# Designing a minibinder for a BlaI/MecI/CopY family regulator

The target is a BlaI/MecI/CopY family transcriptional regulator from the FCB group.

Target sequence: MARKKLSSLTDLEIDIMNVVWRLGRATVRQIVDSLRNQRPLAYTTVQTVLSILTQKGVVRYTREGRAFVYTAILKPEGVRRETVRAVVDKLFAGSPQSLVLHLIESDALTAEEAESLRKLLDRMASETSESSDASDAPESKPEAPESKPEASDA

Starting binder: QLDLEADYSEKMRRFLRRLEELLNEYEREAGGIDSDYFEDEEEEEEYNEAFMRAFNQAWEEVFDQ

In silico complex, binder last:
Amino acid sequence: MARKKLSSLTDLEIDIMNVVWRLGRATVRQIVDSLRNQRPLAYTTVQTVLSILTQKGVVRYTREGRAFVYTAILKPEGVRRETVRAVVDKLFAGSPQSLVLHLIESDALTAEEAESLRKLLDRMASETSESSDASDAPESKPEAPESKPEASDA
Amino acid sequence: QLDLEADYSEKMRRFLRRLEELLNEYEREAGGIDSDYFEDEEEEEEYNEAFMRAFNQAWEEVFDQ
């Protein structure tokens, strides 16, 4: 069994992976300490789960001095993407725009976060318009050029 | 005791019980090493190497049949 699979991880395995992803490089002791308040685990329990995850191809380790240091093979981007898609499909009728509008309407974003998102969306819309050039292709937003007042700052 | 059996299949639970048996045996033979408190990094390193051997043995006994 040499497959990488997000859907095959247990709840405990996911808790441990969240620590590995957050730290980037983690020893067993560091993971035990990181989970102490959320889910206290014995050293051998964490080591056992990490070794199972190694067998699943989810992490790897190297020996650095006397310590075994674990790093993730499985990246969180796929988990995040899959989860967001499921929420959009289930609760927002398959419309990512509806999700974003909900976040804005519910005050889930600070003004700074909303401004940062606006700039990112403007950049993405500019790149999409250039690459899609076809007359029948739907453009992301006809308003993107109007909302860029800072072109004079070059 | 490894507190993992609720999350895993019956075959995995047999593996975990076998692994625990091997680790308990090692700890007794090593003079009562406590994996929750190592005296120094050398003891931890020796434990980790013994752990890897026990893990591989239990894995082969349960999954390689």

Every structure and binding outcome here comes from a prediction, not a measurement.

## Variant 1

Modeling suggests that, with Leu2Ala, Tyr8Phe and Phe38Asn, the binder loses much of its affinity. In the starting design, our first baseline, these loop residues all touch the target: Leu2 at Thr44 and Thr48, Tyr8 at Thr10 and Glu13, and Phe38 at Tyr43. Tyr8 also hydrogen-bonds to target Glu13, which a phenylalanine side chain cannot do. The variant has no reliable pose, and any of the three mutations could be responsible.

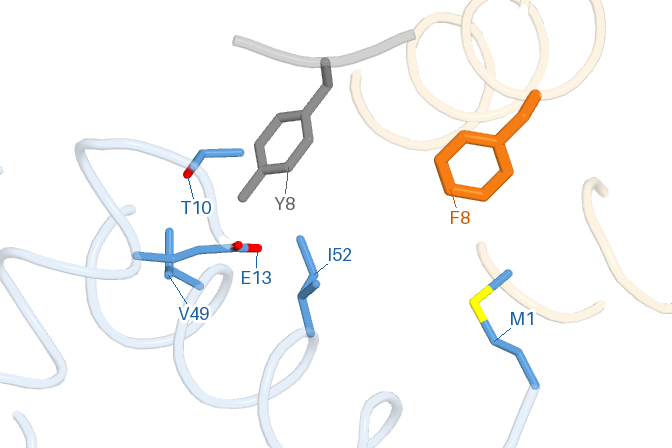
Tyr8Phe overlaid on the baseline pose, with the old side chain gray, the new one orange, and target residues including Thr10 and Glu13 blue. These views use one predicted model apiece and draw its polar contacts as dashes; a bond that most other predictions lack is treated as absent in the text.

## Variant 2

One would expect the Met12Ile, Asp36Tyr and Met52Tyr variant to bind far more weakly than the baseline. Binder Met12 and Asp36 only graze the target, while Met52, on helix 2, rests against target Tyr61 and Phe68. A rigid ring may not fit where flexible methionine does, though without a dependable pose that remains a guess.

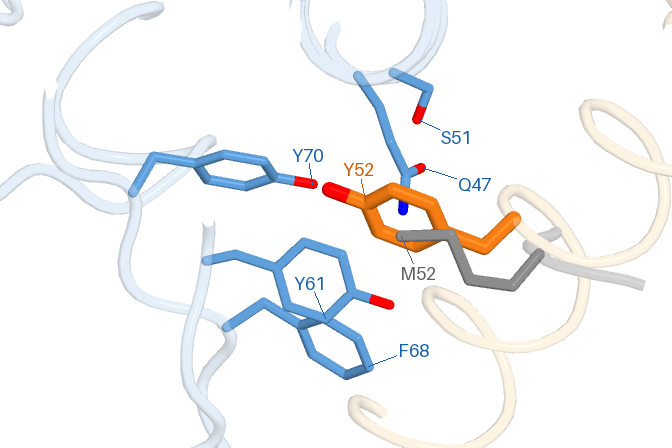
Met52Tyr overlaid on the baseline pose, near target Tyr61 and Phe68.

## Variant 3

Adding Glu42Arg, Glu49Lys, Phe51Leu and Phe55Arg should make predicted binding much weaker. In the baseline's helix 2, Glu42 touches target Arg66, Glu49 forms a salt bridge with target Arg63, and the phenylalanines cover the target helix from Gln47 to Gln55. The variant cannot be placed confidently. Repulsion from the target arginines and lost aromatic packing are both plausible causes.

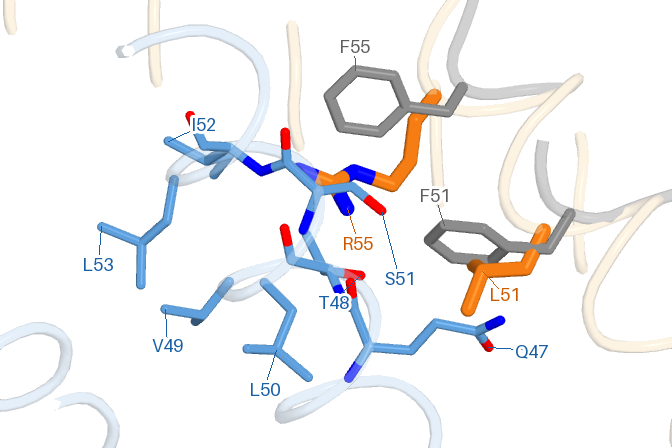
Phe55Arg and Phe51Leu overlaid on the baseline pose, along target Gln47, Thr48, Ser51 and Ile52.

## Variant 4

Against the baseline, the combination of Tyr8Met, Asp36Leu, Phe38Leu and Phe51Thr sharply lowers predicted affinity. It removes three aromatic rings, which sit against target Thr10 and Glu13, Tyr43, and Gln47 and Thr48, respectively. No convincing pose emerges, perhaps because the smaller replacements leave several patches poorly covered at once.

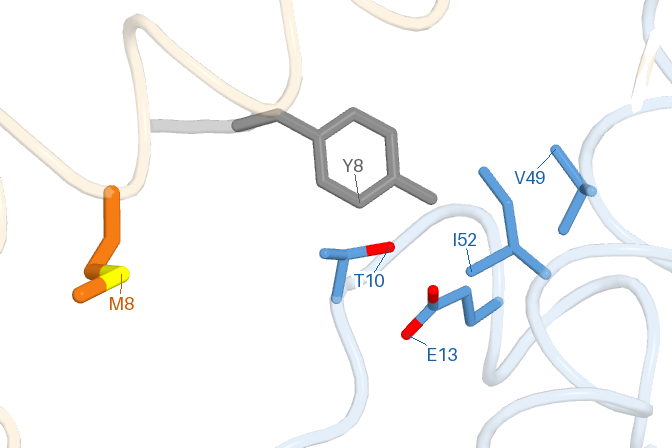
Tyr8Met overlaid on the baseline pose, near target Thr10 and Glu13.

## Variant 5

Modeling suggests that, with Leu19Phe, Ser35Pro, Glu41Asp and Met52Leu, the binder retains roughly the same affinity. Phe19 touches target Thr48 as leucine does. Pro35 settles against target Tyr43 and gains a backbone hydrogen bond with target Arg29, while Asp41 meets target Arg66.

On the other side of the ledger, Leu52 keeps target Phe68 but loses Tyr61, and target Tyr43 loses its packing with binder Glu44 and its hydrogen bond with binder Asn48. Gains and losses may cancel. The starting design remains the baseline.

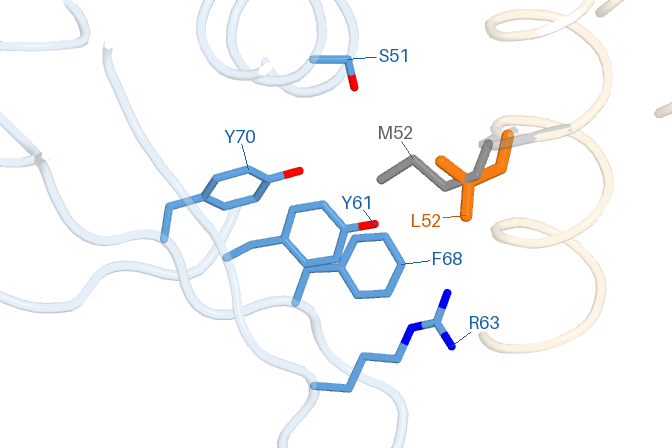
Met52Leu beside target Tyr61, Arg63 and Phe68.

## Variant 6

One would expect Ser35Thr, Asn48His and Phe51Ile to leave the binder with a far weaker hold. Baseline Ser35 makes little contact, but Asn48 hydrogen-bonds to target Tyr43 and Gln47, and Phe51 lies over target Gln47 and Thr48. Histidine may not reproduce the amide's bonding geometry, and isoleucine lacks a flat face. The variant's pose is too uncertain to check either idea.

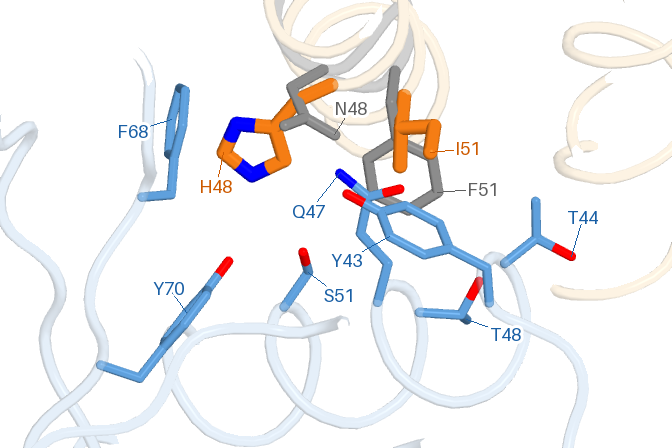
Asn48His and Phe51Ile overlaid on the baseline pose, near target Tyr43, Gln47 and Thr48.

## Variant 7

Adding Ser35Pro, Asp36Glu, Glu41Asp and Glu43Gln is predicted to make binding tighter. Binder loop positions 35 and 36 previously only brush the target. Now Pro35 rests on target Tyr43, and Glu36 hydrogen-bonds to that residue's backbone. Proline may steady the loop while glutamate's extra carbon supplies reach.

Position 41 still just skims target Arg66, and position 43 makes no lasting contact. The loop is therefore the likelier source of the gain, although no mutation is isolated. All four carry forward into the new baseline.

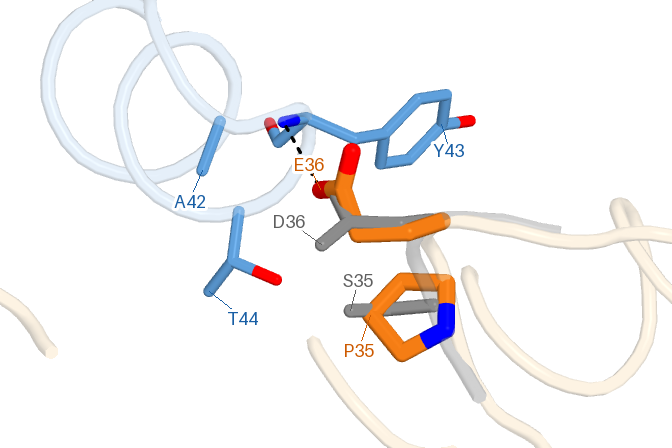
Ser35Pro and Asp36Glu beside target Ala42, Tyr43 and Thr44.

## Variant 8

The combination of Glu10Arg, Met12Gln, Glu27Asp and Tyr47Arg keeps predicted affinity near baseline. On helix 1, position 10 stays out of contact, position 12 lets go of target Ile52, and position 27 loses a faint touch on target Thr44. Arg47 gives up tyrosine's packing against target Tyr43 but hydrogen-bonds to target Gln47 as well as Thr44. That bond and new packing by binder Glu49 and Phe51 may offset the losses. These mutations are not kept.

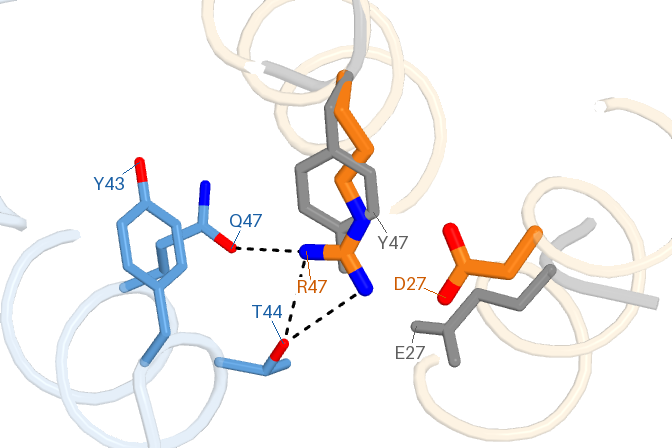
Tyr47Arg and Glu27Asp near target Tyr43, Thr44 and Gln47.

## Variant 9

Modeling suggests that, with Leu2Phe, Leu23Val, Glu36Arg and Glu44Lys, the binder loses a great deal of affinity. In the baseline, both glutamates hydrogen-bond to target Tyr43, while Leu2 and, marginally, Leu23 touch target Thr44. No trustworthy pose remains. The two charge reversals could disrupt those bonds and clash electrostatically with the target's arginines.

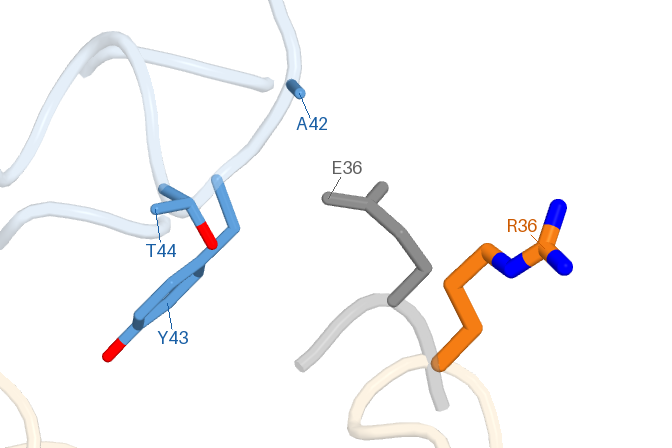
Glu36Arg overlaid on the baseline pose, near target Ala42, Tyr43 and Thr44.

## Variant 10

One would expect the Asp7Tyr, Leu19Phe and Glu44Phe variant to bind more tightly than the baseline. Where Asp7 touches only target Thr10, Tyr7 also reaches target Leu12 and Arg39, hydrogen-bonding to the latter. Phe19 firms up a marginal contact with target Thr48. Position 44 leaves target Tyr43 to sit against Arg63, Arg66, Ala67 and Phe68, a plausible home for a ring, since aromatics pack well on both arginines and other rings.

The broader packing seems to outweigh losing binder Phe38's contact with target Tyr43 and binder Glu45's salt bridge to target Arg66. All three mutations join the baseline, their individual contributions unknown.

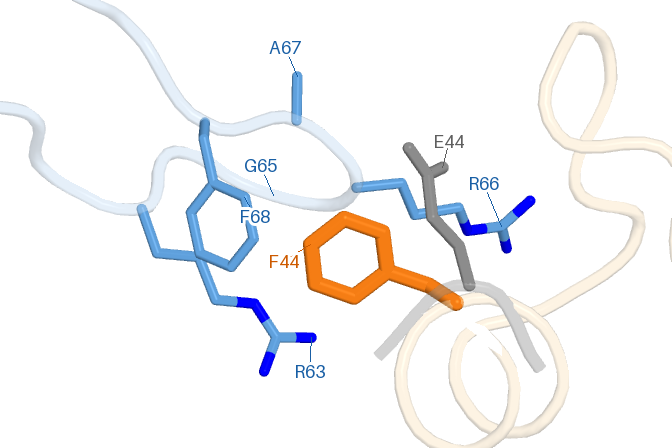
Glu44Phe among target Arg63, Arg66, Ala67 and Phe68, with the previous binder overlaid on the new pose.

## Variant 11

Adding Leu4Arg, Tyr8Phe, Phe51Gln and Phe55Ile should make computed binding far weaker. Baseline Leu4 nestles against target Thr45, Thr48 and Val49, an uncharged patch that probably suits arginine poorly. The variant also removes the hydroxyl that binder Tyr8 offers target Glu13, plus two rings lying along the target helix. The model finds no clear placement for it.

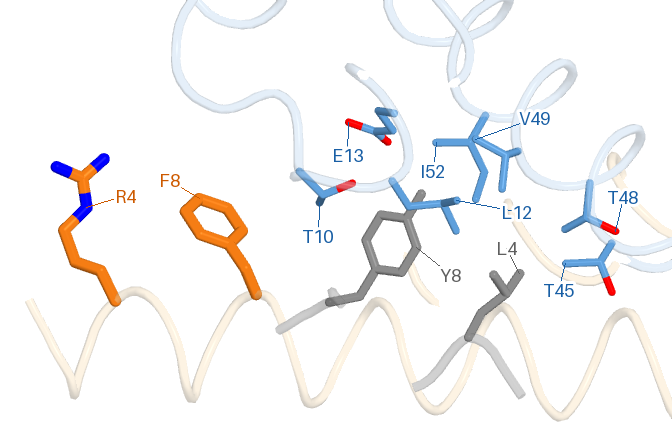
Tyr8Phe and Leu4Arg overlaid on the baseline pose, near target Glu13, Thr45, Thr48 and Val49.

## Variant 12

Relative to the baseline, Leu2Val, Tyr7Phe and Leu16Met together lower predicted affinity steeply. Phe7 still touches target Leu12 and Arg39, but trades Thr10 for Asp11 and loses the Arg39 hydrogen bond. Position 2 shifts from target Thr44 to Leu41, and Met16 gains packing on target Thr48 and Ile52.

Meanwhile, binder Leu4 loses target Thr48 and Val49, and binder Tyr47 loses its bond to target Thr44. These conservative mutations appear to displace the binder's N-terminal loop.

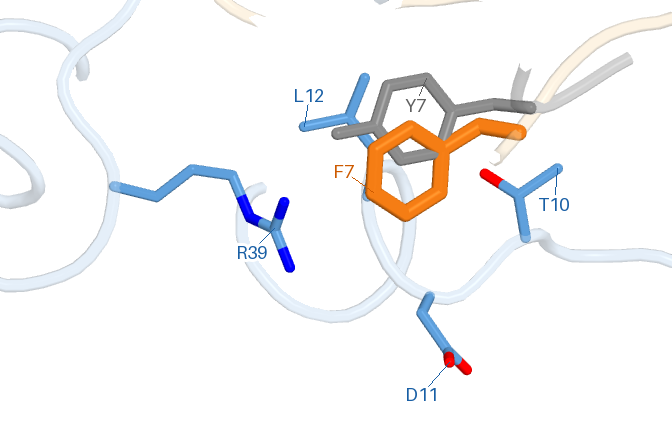
Tyr7Phe beside target Thr10, Asp11, Leu12 and Arg39.

## Variant 13

Modeling suggests that Met12Ile, Phe55Asn and Trp59Asn cost the binder much of its affinity. In the baseline, these three residues together cover target Ser51, Ile52 and Gln55. The variant's pose is unresolved. Because variant 8 tolerates losing Met12's contact, swapping two large rings for small, polar asparagines is the stronger suspect, though isoleucine could do its own harm.

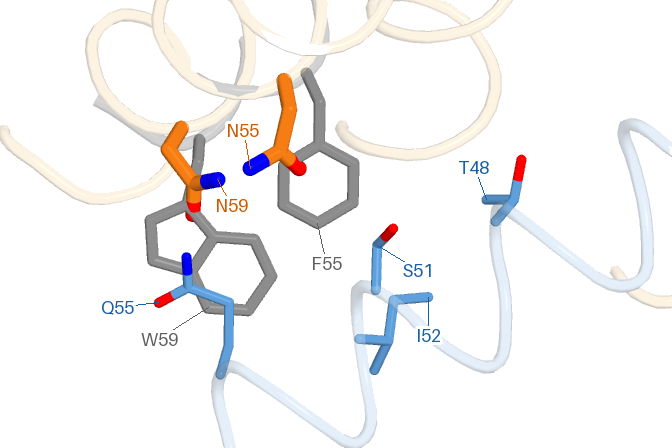
Phe55Asn and Trp59Asn overlaid on the baseline pose, near target Ser51, Ile52 and Gln55.

## Variant 14

One would expect the Glu36Ser, Phe38Tyr and Glu45His variant to bind more weakly than the baseline. Glu36 has a backbone hydrogen bond with target Arg29 and leans on target Tyr43, whereas Ser36 hardly reaches either. Tyr38 loses a backbone bond with target Arg66, and His45 loses the salt bridge to target Arg63.

Binder Glu39 finds new bonds to target Val28, Arg29 and Tyr43, but both it and Asp41 lose their links to target Arg66. Loosening the hold on two arginines probably outweighs the gains.

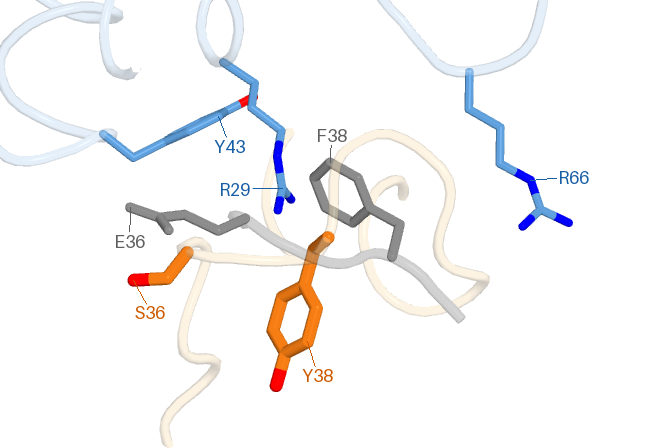
Glu36Ser and Phe38Tyr with target Arg29, Tyr43 and Arg66.

## Variant 15

Adding Glu36Tyr, Glu39Leu and Phe44Asp is expected to make binding much weaker. Tyr36 loses target Arg29 and Tyr43, Leu39 loses a backbone bond with target Arg66, and Asp44 only grazes Arg66 in the patch that phenylalanine covers. Binder Phe38 regains target Tyr43, but Pro35 leaves it, and binder Asp41's salt bridge breaks. An acid near the arginines seems a poor substitute for the ring, though the loop changes may matter as much.

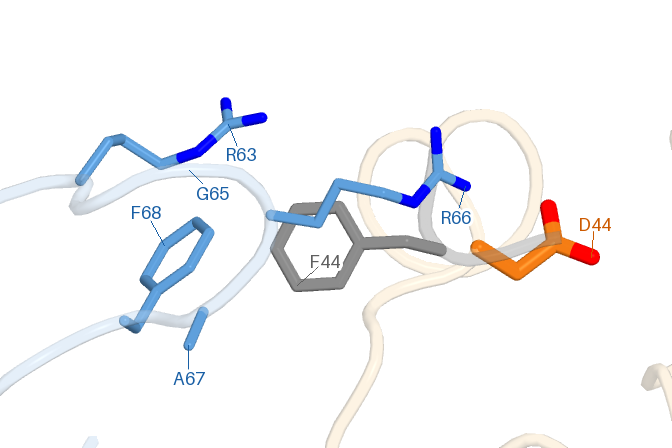
Phe44Asp beside target Arg63, Arg66, Ala67 and Phe68.

## Variant 16

Against the baseline, the combination of Tyr8Trp, Pro35Phe and Phe55Tyr greatly lowers predicted affinity. Baseline Tyr8 fits against target Thr10, Glu13 and Ile52, Pro35 against target Tyr43, and Phe55 against target Ser51, Ile52 and Gln55. Every replacement is aromatic and larger, so crowding is possible, as is a looser loop without proline. With no reliable pose, contacts cannot settle the cause.

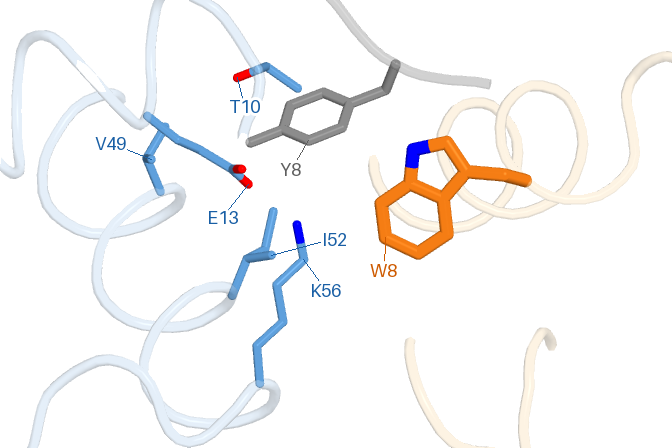
Tyr8Trp overlaid on the baseline pose, near target Thr10, Glu13 and Ile52.

## What this target wants

The best design is variant 10, predicted to bind far better than the start. It carries Asp7Tyr, Leu19Phe, Ser35Pro, Asp36Glu, Glu41Asp, Glu43Gln and Glu44Phe.

Final binder: QLDLEAYYSEKMRRFLRRFEELLNEYEREAGGIDPEYFEDDEQFEEYNEAFMRAFNQAWEEVFDQ

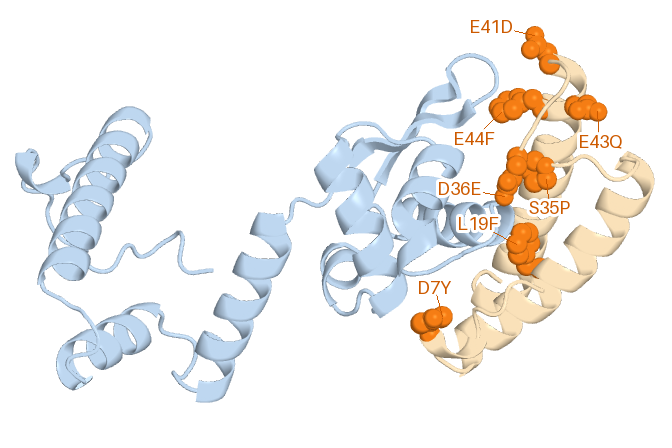
The final complex, with the target pale blue, the binder pale orange, and side chains that differ from the start as orange spheres.

Since mutations always come in groups, preferences at single positions are inferences. Along the target helix from Thr44 to Gln55, the predictions favor a hydrophobic, largely aromatic cover: binder Leu2, Leu4, Phe15, Phe19, Phe51, Phe55 and Trp59. They also favor hydrogen-bonding side chains beside it, with binder Tyr7 reaching target Arg39, Tyr8 reaching target Glu13, and Tyr47 and Asn48 reaching target Gln47.

Near target Tyr43 and Arg29, the favored binder loop has proline at 35 and glutamate at 36. Around target Arg63, Arg66 and Phe68, the predictions favor a ring at binder position 44, flanked by salt-bridging acids at 41 and 45.

The predictions argue against combinations that remove or reverse the binder's interface acids, and against disturbing binder Leu2, Tyr8, Phe51 or Phe55. Every variant that changes one of those four, even conservatively, is predicted to bind far more weakly.